# Substitutions in an antibody Fv against a MerR-type HTH protein

The target, an HTH merR-type domain-containing protein from Actinomycetes: MTTLETAPAEQVHEGDFITPGVAAQHSLTPGQVAAMFNVNPKTVARWASSGVLSSIRTPGGHRRFREADVVALLNRRS

The starting Fv: VH: QVQLQQSGPRLVRPSQTLSLTCAISGDSESNSVRFSSWIRQSPSRGLEWLGRTIALLGPNNDYAVSVKSRITVNPDTSRNQFTLQLNSVTPEDTALYYCARKLVPSDDSFSVIFAYWGQGTLVTVSS VL: QSALTQPASVSGSPGQSITISCTGTSSVIGDDNPVNWYQQHPDKAPKVLLYEYSKRPSGVSSRFSGSKSGNTASLTISGLQAEDQADYHCSSRTDSYPLVFGGGTKLTVL

Here is the predicted structure of the unmutated complex.
């Protein structure tokens, strides 16, 4: 196996260098995610900071979340 | 201007299914039905939240415990509509039914506001 | 029984101030439980009046104010007017439900 398995993790660490396609997939706001889980938006911010839920930042510095990642998190919680 | 228009029968017989549709217009958001709720009102119970759709893939709707076994809320995001189905109705289900759309005021707000309401449908359950 | 308790009715005279309470446990009134207030005139849908205890949407008169103390949210209407005669509902969030309503309060203006 010659390829590094860290490419997805490095891509997460390099969230500042995102393509337009990746940005378009991240349409959910922290408030929308919080409403979906019925939790405080600060809990969602903590999830983003700790890596529980991947996010990107807009040019204005606001977090955005991908629907697929949110669905995956919803399905893991029971 | 966002408007919610309700449709469906006003008289339903006991043991049948109550079905209502709410159509949303004037909203440029790509998923206008997300967080939309059904709420009913009667003299004996006041306002009673019944359930909502999050309009995501998978089992992500929330329902009130009192109706959980009988209720389904179905989003139709392509038509900007969502429906209420309440099975096995009894006269206790007679009420004024509203659809309502939540507005989340900001990225960091915890509050979810019902800023947009349908016109209301008085549904009578009677033989 | 509602998790939020409101008085069934309150009354006041034009020009007076009145307060409507909404009381619950710490599981429904607290930092993680934003309380909203709705006004409902006869034969009309509820209209949002206040959100997050005390915040006023655009177009709502400053005569309407709100506060929280302990496990009680309060709606205060100052300078009472005839058109304030309506039903008033509080709502909150619980860990189990994204939305619960109080029983409602009928305000009569005498």
């Amino acid at each position: 196996m010659t390829t590094l398995e860290t490419a997805p993790a490095e891509q997460v660490h390099e969230g500042d260098f995102i393509t337009p396609g990746v940005a378009a997939q991240h349409s959910l706001t922290p408030g929308q995610v919080a409403a979906m889980f019925n939790v405080n938006p600060k809990t969602v911010a903590r999830w983003a900071s700790s890596g529980v839920l991947s996010s990107i930042r807009t040019p204005g510095g606001h977090r955005r979340f991908r629907e697929a990642d949110v669905v995956a998190l919803l399905n893991r919680r029971s | 201007q966002v408007q919610l228009q309700q449709s469906g029968p006003r008289l339903v017989r006991p043991s049948q299914t109550l079905s209502l549709t709410c159509a949303i217009s004037g909203d440029s958001e790509s998923n206008s039905v997300r967080f939309s709720s059904w709420i009913r009102q009667s003299p004996s119970r006041g306002l009673e939240w019944l359930g909502r759709t999050i309009a995501l893939l998978g089992p992500n709707n929330d329902y009130a415990v009192s109706v959980k076994s009988r209720i389904t809320v179905n989003p139709d995001t392509s038509r900007n509509q969502f429906t209420l189905q309440l099975n096995s109705v009894t006269p206790e289900d007679t009420a004024l039914y509203y659809c309502a759309r939540k507005l989340v005021p900001s990225d960091d707000s915890f509050s979810v506001i019902f800023a947009y309401w349908g016109q209301g449908t008085l549904v009578t359950v009677s033989s | 029984q509602s998790a939020l308790t409101q008085p069934a009715s309150v009354s006041g005279s034009p020009g007076q101030s009145i307060t409507i309470s909404c009381t619950g446990t710490s599981s429904v009134i607290g930092d993680d439980n934003p309380v909203n207030w709705y006004q409902q005139h006869p034969d009309k849908a509820p209209k949002v009046l206040l959100y997050e205890y005390s915040k006023r949407p655009s177009g709502v008169s400053s005569r309407f104010s709100g506060s929280k103390s302990g496990n009680t949210a309060s709606l205060t209407i100052s300078g009472l007017q005839a058109e304030d005669q309506a039903d008033y509902h509080c709502s909150s969030r619980t860990d189990s439900y994204p939305l619960v309503f109080g029983g409602g309060t009928k305000l009569t203006v005498l």

The site is largely helical. Heavy-chain CDR-H1 and CDR-H2 surround target Met36 and reach Glu67 and Val71, while CDR-H3 meets target Thr29, Pro41 and Arg64. The light chain hydrogen-bonds to target Asn38 and Asn40. Numbering is sequential along each chain. All structures and binding outcomes here are predicted rather than measured.

## 1. Heavy-chain 106 and 108

Tyrosine in place of Ser106, with phenylalanine in place of Asp108, reduces predicted binding. The original residues only graze target Gly31 and Pro41, respectively. Two rings may crowd this edge, but the variant cannot be placed reliably.

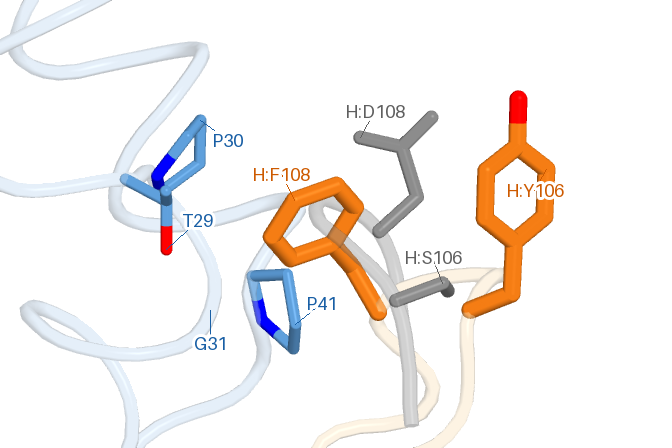
Tyr106 and Phe108 overlaid on the earlier pose near target Gly31 and Pro41, with old side chains gray, new ones orange and target residues blue. These views use one predicted model apiece and draw its polar contacts as dashes; only those that persist from model to model count as bonds in the text.

## 2. Heavy-chain 106 and 110

With arginine in place of Ser106 and tyrosine in place of Phe110, the variant underperforms in silico. Phe110 originally rests against target Val39, Asn40 and Pro41. The new arrangement is uncertain, and neither substitution can be singled out.

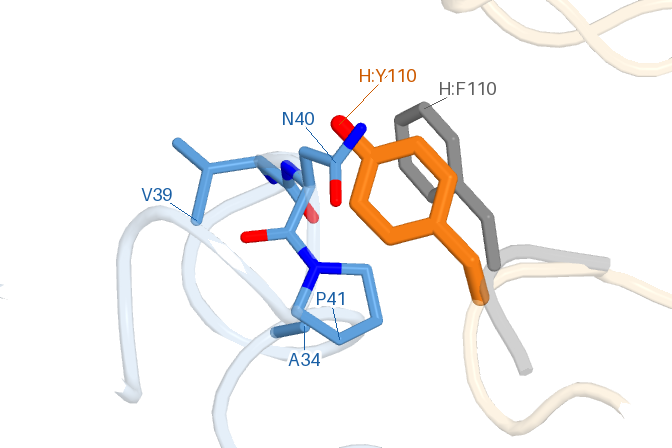
Tyr110 overlaid on the earlier pose near target Val39, Asn40 and Pro41.

## 3. Heavy-chain 34 and light-chain 98

Tryptophan in place of heavy-chain Arg34, with histidine in place of light-chain Pro98, is predicted to destabilize the complex. Arg34 contacts target Met36 and forms a salt bridge with Glu67, while Pro98 brushes target Asn38. Tryptophan cannot keep that charge pair, a possible cost, though no dependable pose emerges.

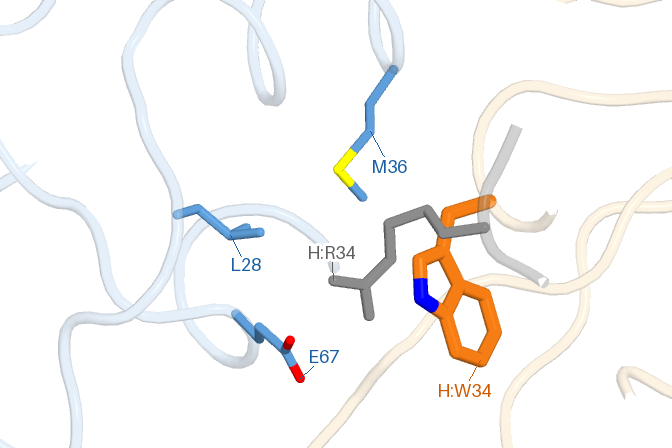
Heavy-chain Trp34 with target Leu28, Met36 and Glu67.

## 4. Light-chain 93

Tyrosine in place of Arg93 reduces predicted binding. Arginine lies against target Asn38 and hydrogen-bonds to both its backbone and side chain. The variant's pose is uncertain, but a rigid ring with one hydroxyl probably cannot reproduce these bonds.

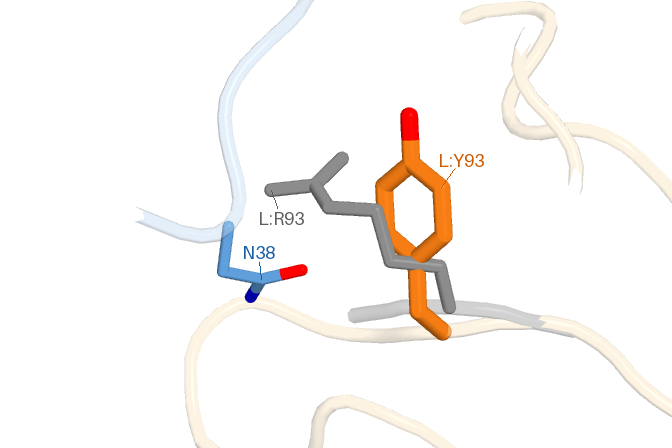
Tyr93 overlaid on the earlier pose beside target Asn38.

## 5. Heavy-chain 33 and 102

With lysine in place of Val33 and glycine in place of Lys102, predicted binding is greatly improved, and both enter the running best. Valine has no stable target contact, whereas Lys33 lies against target Ser27 and Leu28, plausibly through its longer reach. Neither residue at 102 holds a contact, though glycine may free the loop.

The pose shifts: heavy-chain Ser32 gains a hydrogen bond to target Glu67, heavy-chain Arg34 loses its salt bridge, and heavy-chain Phe110 leaves target Val39 and Asn40. The gain belongs to the two substitutions jointly.

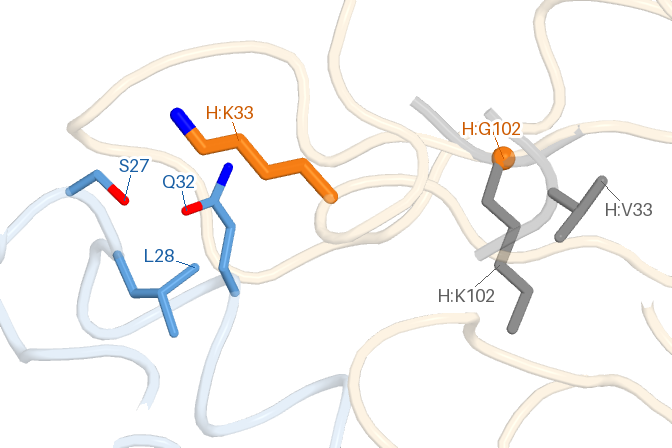
Lys33 and Gly102 with target Ser27, Leu28 and Gln32, the old binder overlaid on the new pose.

## 6. Heavy-chain 33 and 112

Leucine in place of Lys33, with glutamate in place of Val112, leaves predicted binding essentially unchanged. Position 33 trades target Ser27 and Leu28 for Gln32 and Met36, and position 112 loses a faint contact with target Ala35. Hydrogen bonds to target Glu67 and Asn40 and packing against Leu74 disappear, perhaps offsetting leucine's new contacts. Neither substitution is kept.

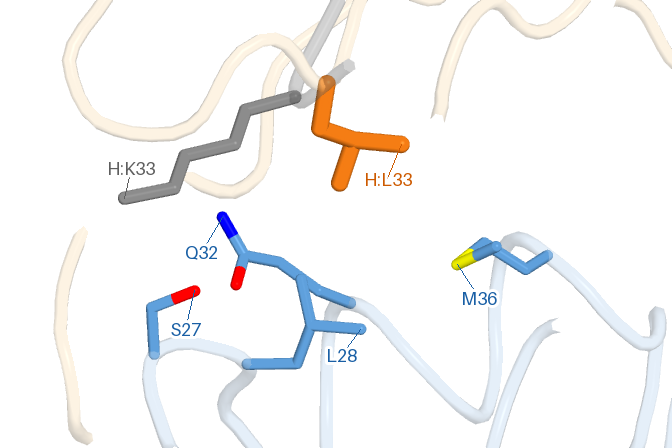
Leu33 with target Ser27, Leu28, Gln32 and Met36.

## 7. Light-chain 53

Phenylalanine in place of Tyr53 roughly matches the running best in silico and is not retained. Neither ring engages the target consistently, so the hydroxyl appears dispensable.

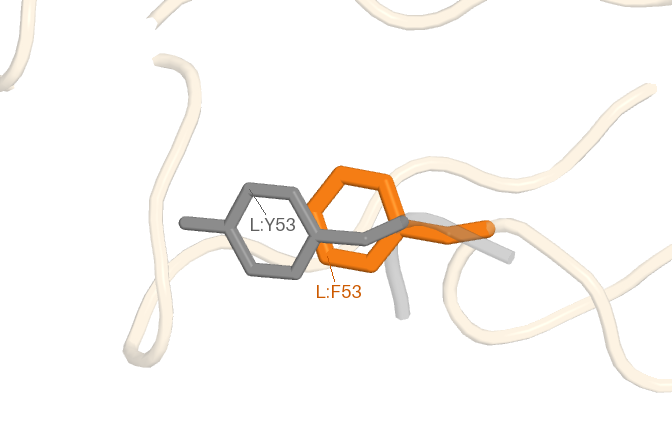
Phe53, with no target residue near enough to draw.

## 8. Heavy-chain 35 and light-chain 95

With tyrosine in place of heavy-chain Phe35 and isoleucine in place of light-chain Asp95, predicted binding is about the same. The ring keeps target Ala35 but loses Met36, and position 95 loses its backbone hydrogen bond to target Asn38. Other contacts also lapse, while CDR-H3 gains ones with target Gly31 and Asn40 that may compensate. The running best stands.

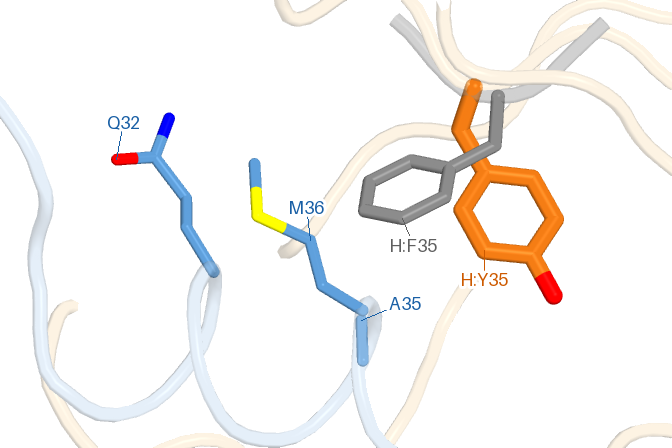
Heavy-chain Tyr35 with target Gln32, Ala35 and Met36.

## 9. Heavy-chain 52 and 57

Tryptophan in place of Arg52, with tyrosine in place of Leu57, underperforms in silico. Arginine hydrogen-bonds to the backbone of target Ala35 and Met36, whereas tryptophan merely skims Ala35. As the pose shifts, position 57 moves from target Met36 and Leu74 to Glu67, Ala68 and Val71. The lost bonds are one plausible cause.

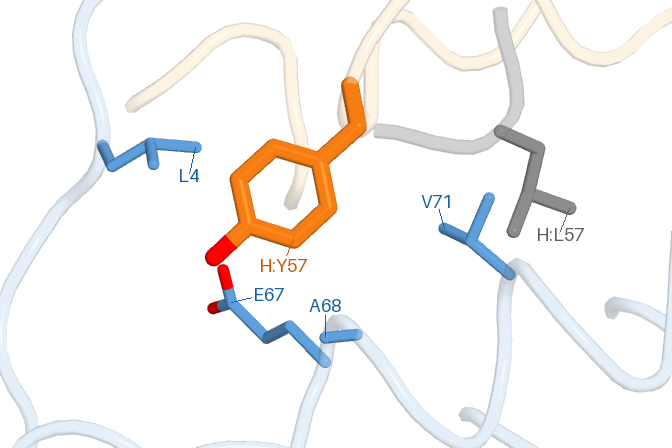
Tyr57 near target Glu67, Ala68 and Val71, the old binder overlaid on the new pose.

## 10. Heavy-chain 55 and 115

Tyrosine in place of Ala55, with aspartate in place of Ala115, is predicted to stabilize the complex, and both carry forward. Neither position steadily touches the target before or after, suggesting an effect on loop shape. Heavy-chain Leu56 gains target Leu28 and Val70, and heavy-chain Leu57 exchanges target Leu74 for Glu67, although light-chain Asp32 releases target Asn40.

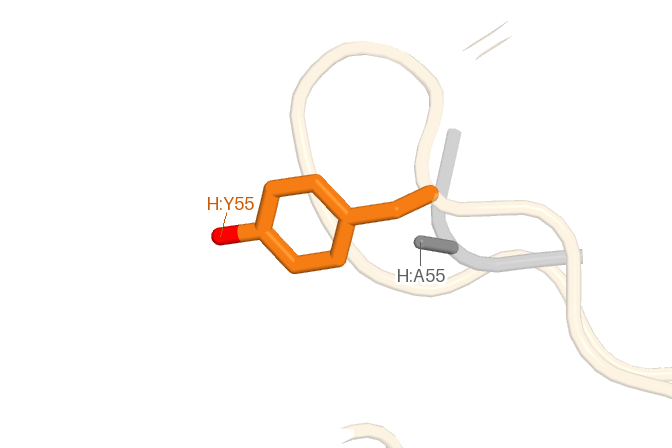
Tyr55, with no target residue within drawing range.

## 11. Heavy-chain 110 and light-chain 97

Arginine in place of heavy-chain Phe110, with threonine in place of light-chain Tyr97, makes little difference to predicted binding. Phenylalanine covers target Gly31 and Pro41; arginine instead lies along Ala34, Ala35 and Val39 and bonds to the backbone of Asn38 and Val39. Position 97 still grazes target Asn38. Hydrogen bonds elsewhere are both gained and lost, and the pair is not kept.

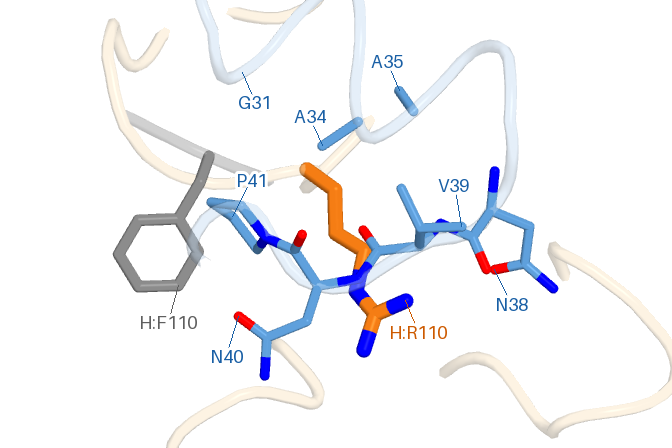
Heavy-chain Arg110 with target Ala34, Ala35, Asn38 and Val39.

## 12. Heavy-chain 29

With valine in place of Glu29, the variant outperforms the running best in silico and replaces it. Neither residue has a lasting target contact. Light-chain Asp32 regains packing against target Asn40, while hydrogen bonds to target His62 and Asn40 and a contact with Leu28 are lost. These changes do not explain the gain.

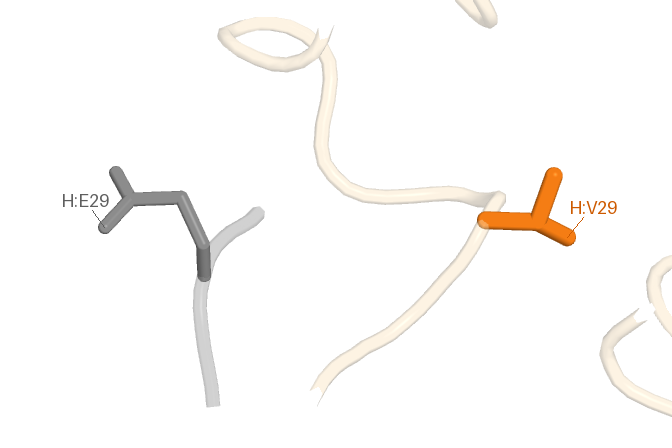
Val29, the old binder overlaid on the new pose, with no target residue nearby.

## 13. Heavy-chain 57

Histidine in place of Leu57 leaves predicted binding effectively unchanged, so leucine stays. Histidine keeps target Ala68 and Val71 but loses Glu67, suggesting that this last contact matters little here.

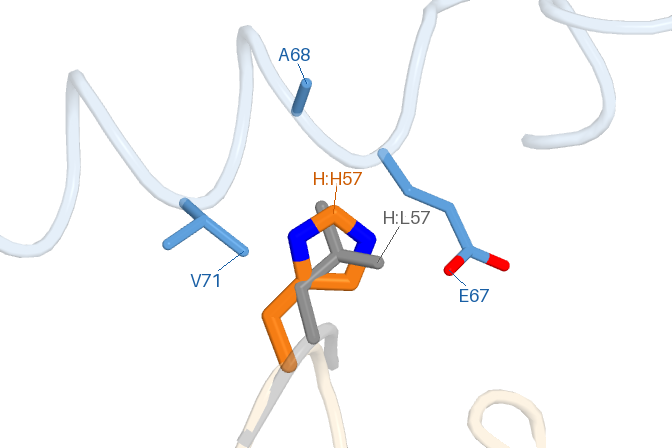
His57 with target Glu67, Ala68 and Val71.

## 14. Heavy-chain 33 and 54

With arginine in place of Lys33 and leucine in place of Ile54, predicted binding is reduced. Lysine's packing against target Ser27, Leu28 and Gln32 gives way to a hydrogen bond with Ser27 and a salt bridge with Glu67. Position 54 keeps target Met36. The polar contacts may not repay the lost packing, or leucine's different branching may fit less well.

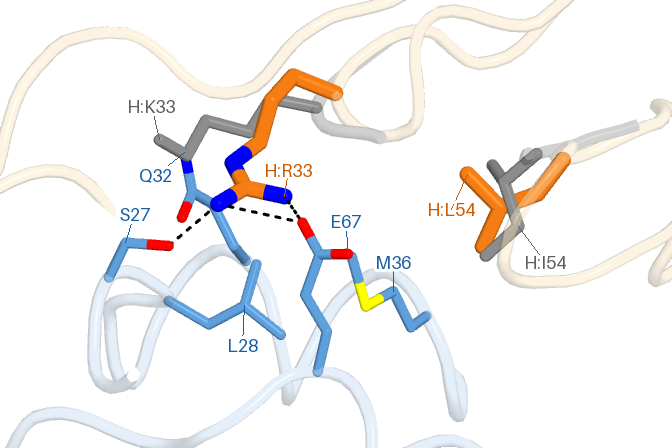
Arg33 and Leu54 with target Ser27, Leu28, Met36 and Glu67.

## 15. Heavy-chain 110 and light-chain 97

Tyrosine in place of heavy-chain Phe110, with serine in place of light-chain Tyr97, is about neutral in silico and is not adopted. Tyr110 keeps target Pro41 but loses Gly31, Ser97 still brushes target Asn38, and light-chain Asp32 loses packing against target Asn40. This tolerance hints that heavy-chain Arg106 hurt variant 2, although the backgrounds differ.

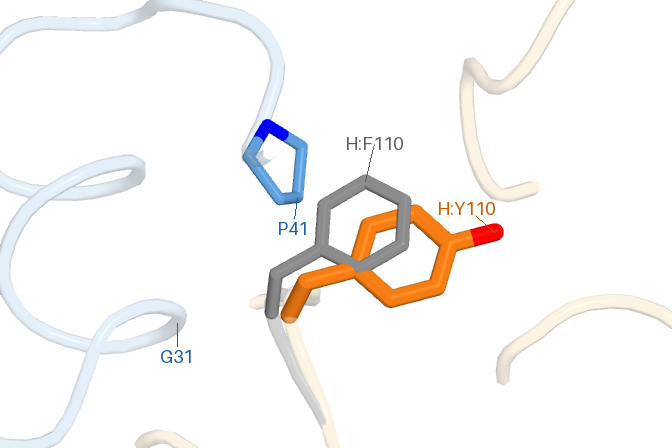
Heavy-chain Tyr110 with target Gly31 and Pro41.

## 16. Heavy-chain 56 and light-chain 97

Valine in place of heavy-chain Leu56, with phenylalanine in place of light-chain Tyr97, is predicted to destabilize the complex. The shorter valine retains target Glu67 and Val71 but loses Met36 and Val70, and heavy-chain Leu57 loses target Val71. Position 97 remains marginal at target Asn38, so thinner hydrophobic packing is the likelier cause.

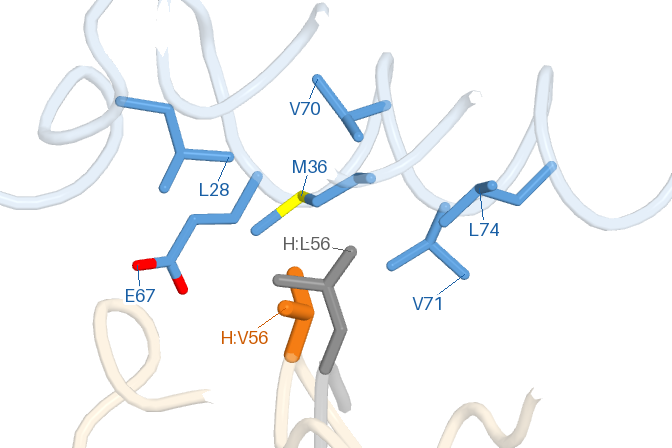
Heavy-chain Val56 with target Met36, Glu67, Val70 and Val71.

## The final design and what the target favors

Variant 12 is the best overall, with predicted binding far above the start. It carries heavy-chain Val29, Lys33, Tyr55, Gly102 and Asp115.

Its sequence: VH: QVQLQQSGPRLVRPSQTLSLTCAISGDSVSNSKRFSSWIRQSPSRGLEWLGRTIYLLGPNNDYAVSVKSRITVNPDTSRNQFTLQLNSVTPEDTALYYCARGLVPSDDSFSVIFDYWGQGTLVTVSS VL: QSALTQPASVSGSPGQSITISCTGTSSVIGDDNPVNWYQQHPDKAPKVLLYEYSKRPSGVSSRFSGSKSGNTASLTISGLQAEDQADYHCSSRTDSYPLVFGGGTKLTVL

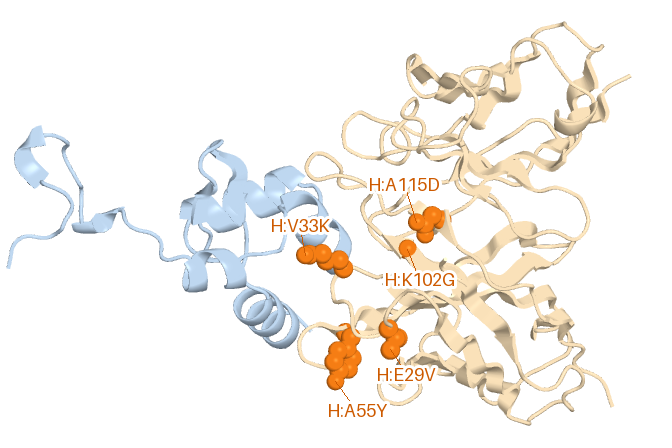
The final complex, target pale blue and binder pale orange, with side chains that differ from the start as orange spheres.

The predictions favor hydrophobic heavy-chain residues over the target surface around Met36 and Val71: Phe35, Ile54, Leu56 and Leu57, the last replaceable by histidine. Heavy-chain Lys33 supplies a long side chain beside target Ser27 and Leu28, while heavy-chain position 110 accepts phenylalanine, tyrosine or arginine.

Polar contacts surround this patch. Heavy-chain Ser32, Arg52 and Asp107 meet target Glu67, the Met36 backbone and Arg64, respectively. Light-chain Arg93 and the neighboring backbone hydrogen-bond to target Asn38, and light-chain Asp32 pairs with target Asn40 and Lys42. Positions without direct contact, such as heavy-chain 29, can also improve predicted binding.

The predictions disfavor tyrosine at light-chain 93. On the weaker evidence of paired substitutions, they also argue against these heavy-chain changes: tryptophan at 34 or 52, bulky residues at 106, a shorter side chain at 56, and arginine at 33 combined with leucine at 54.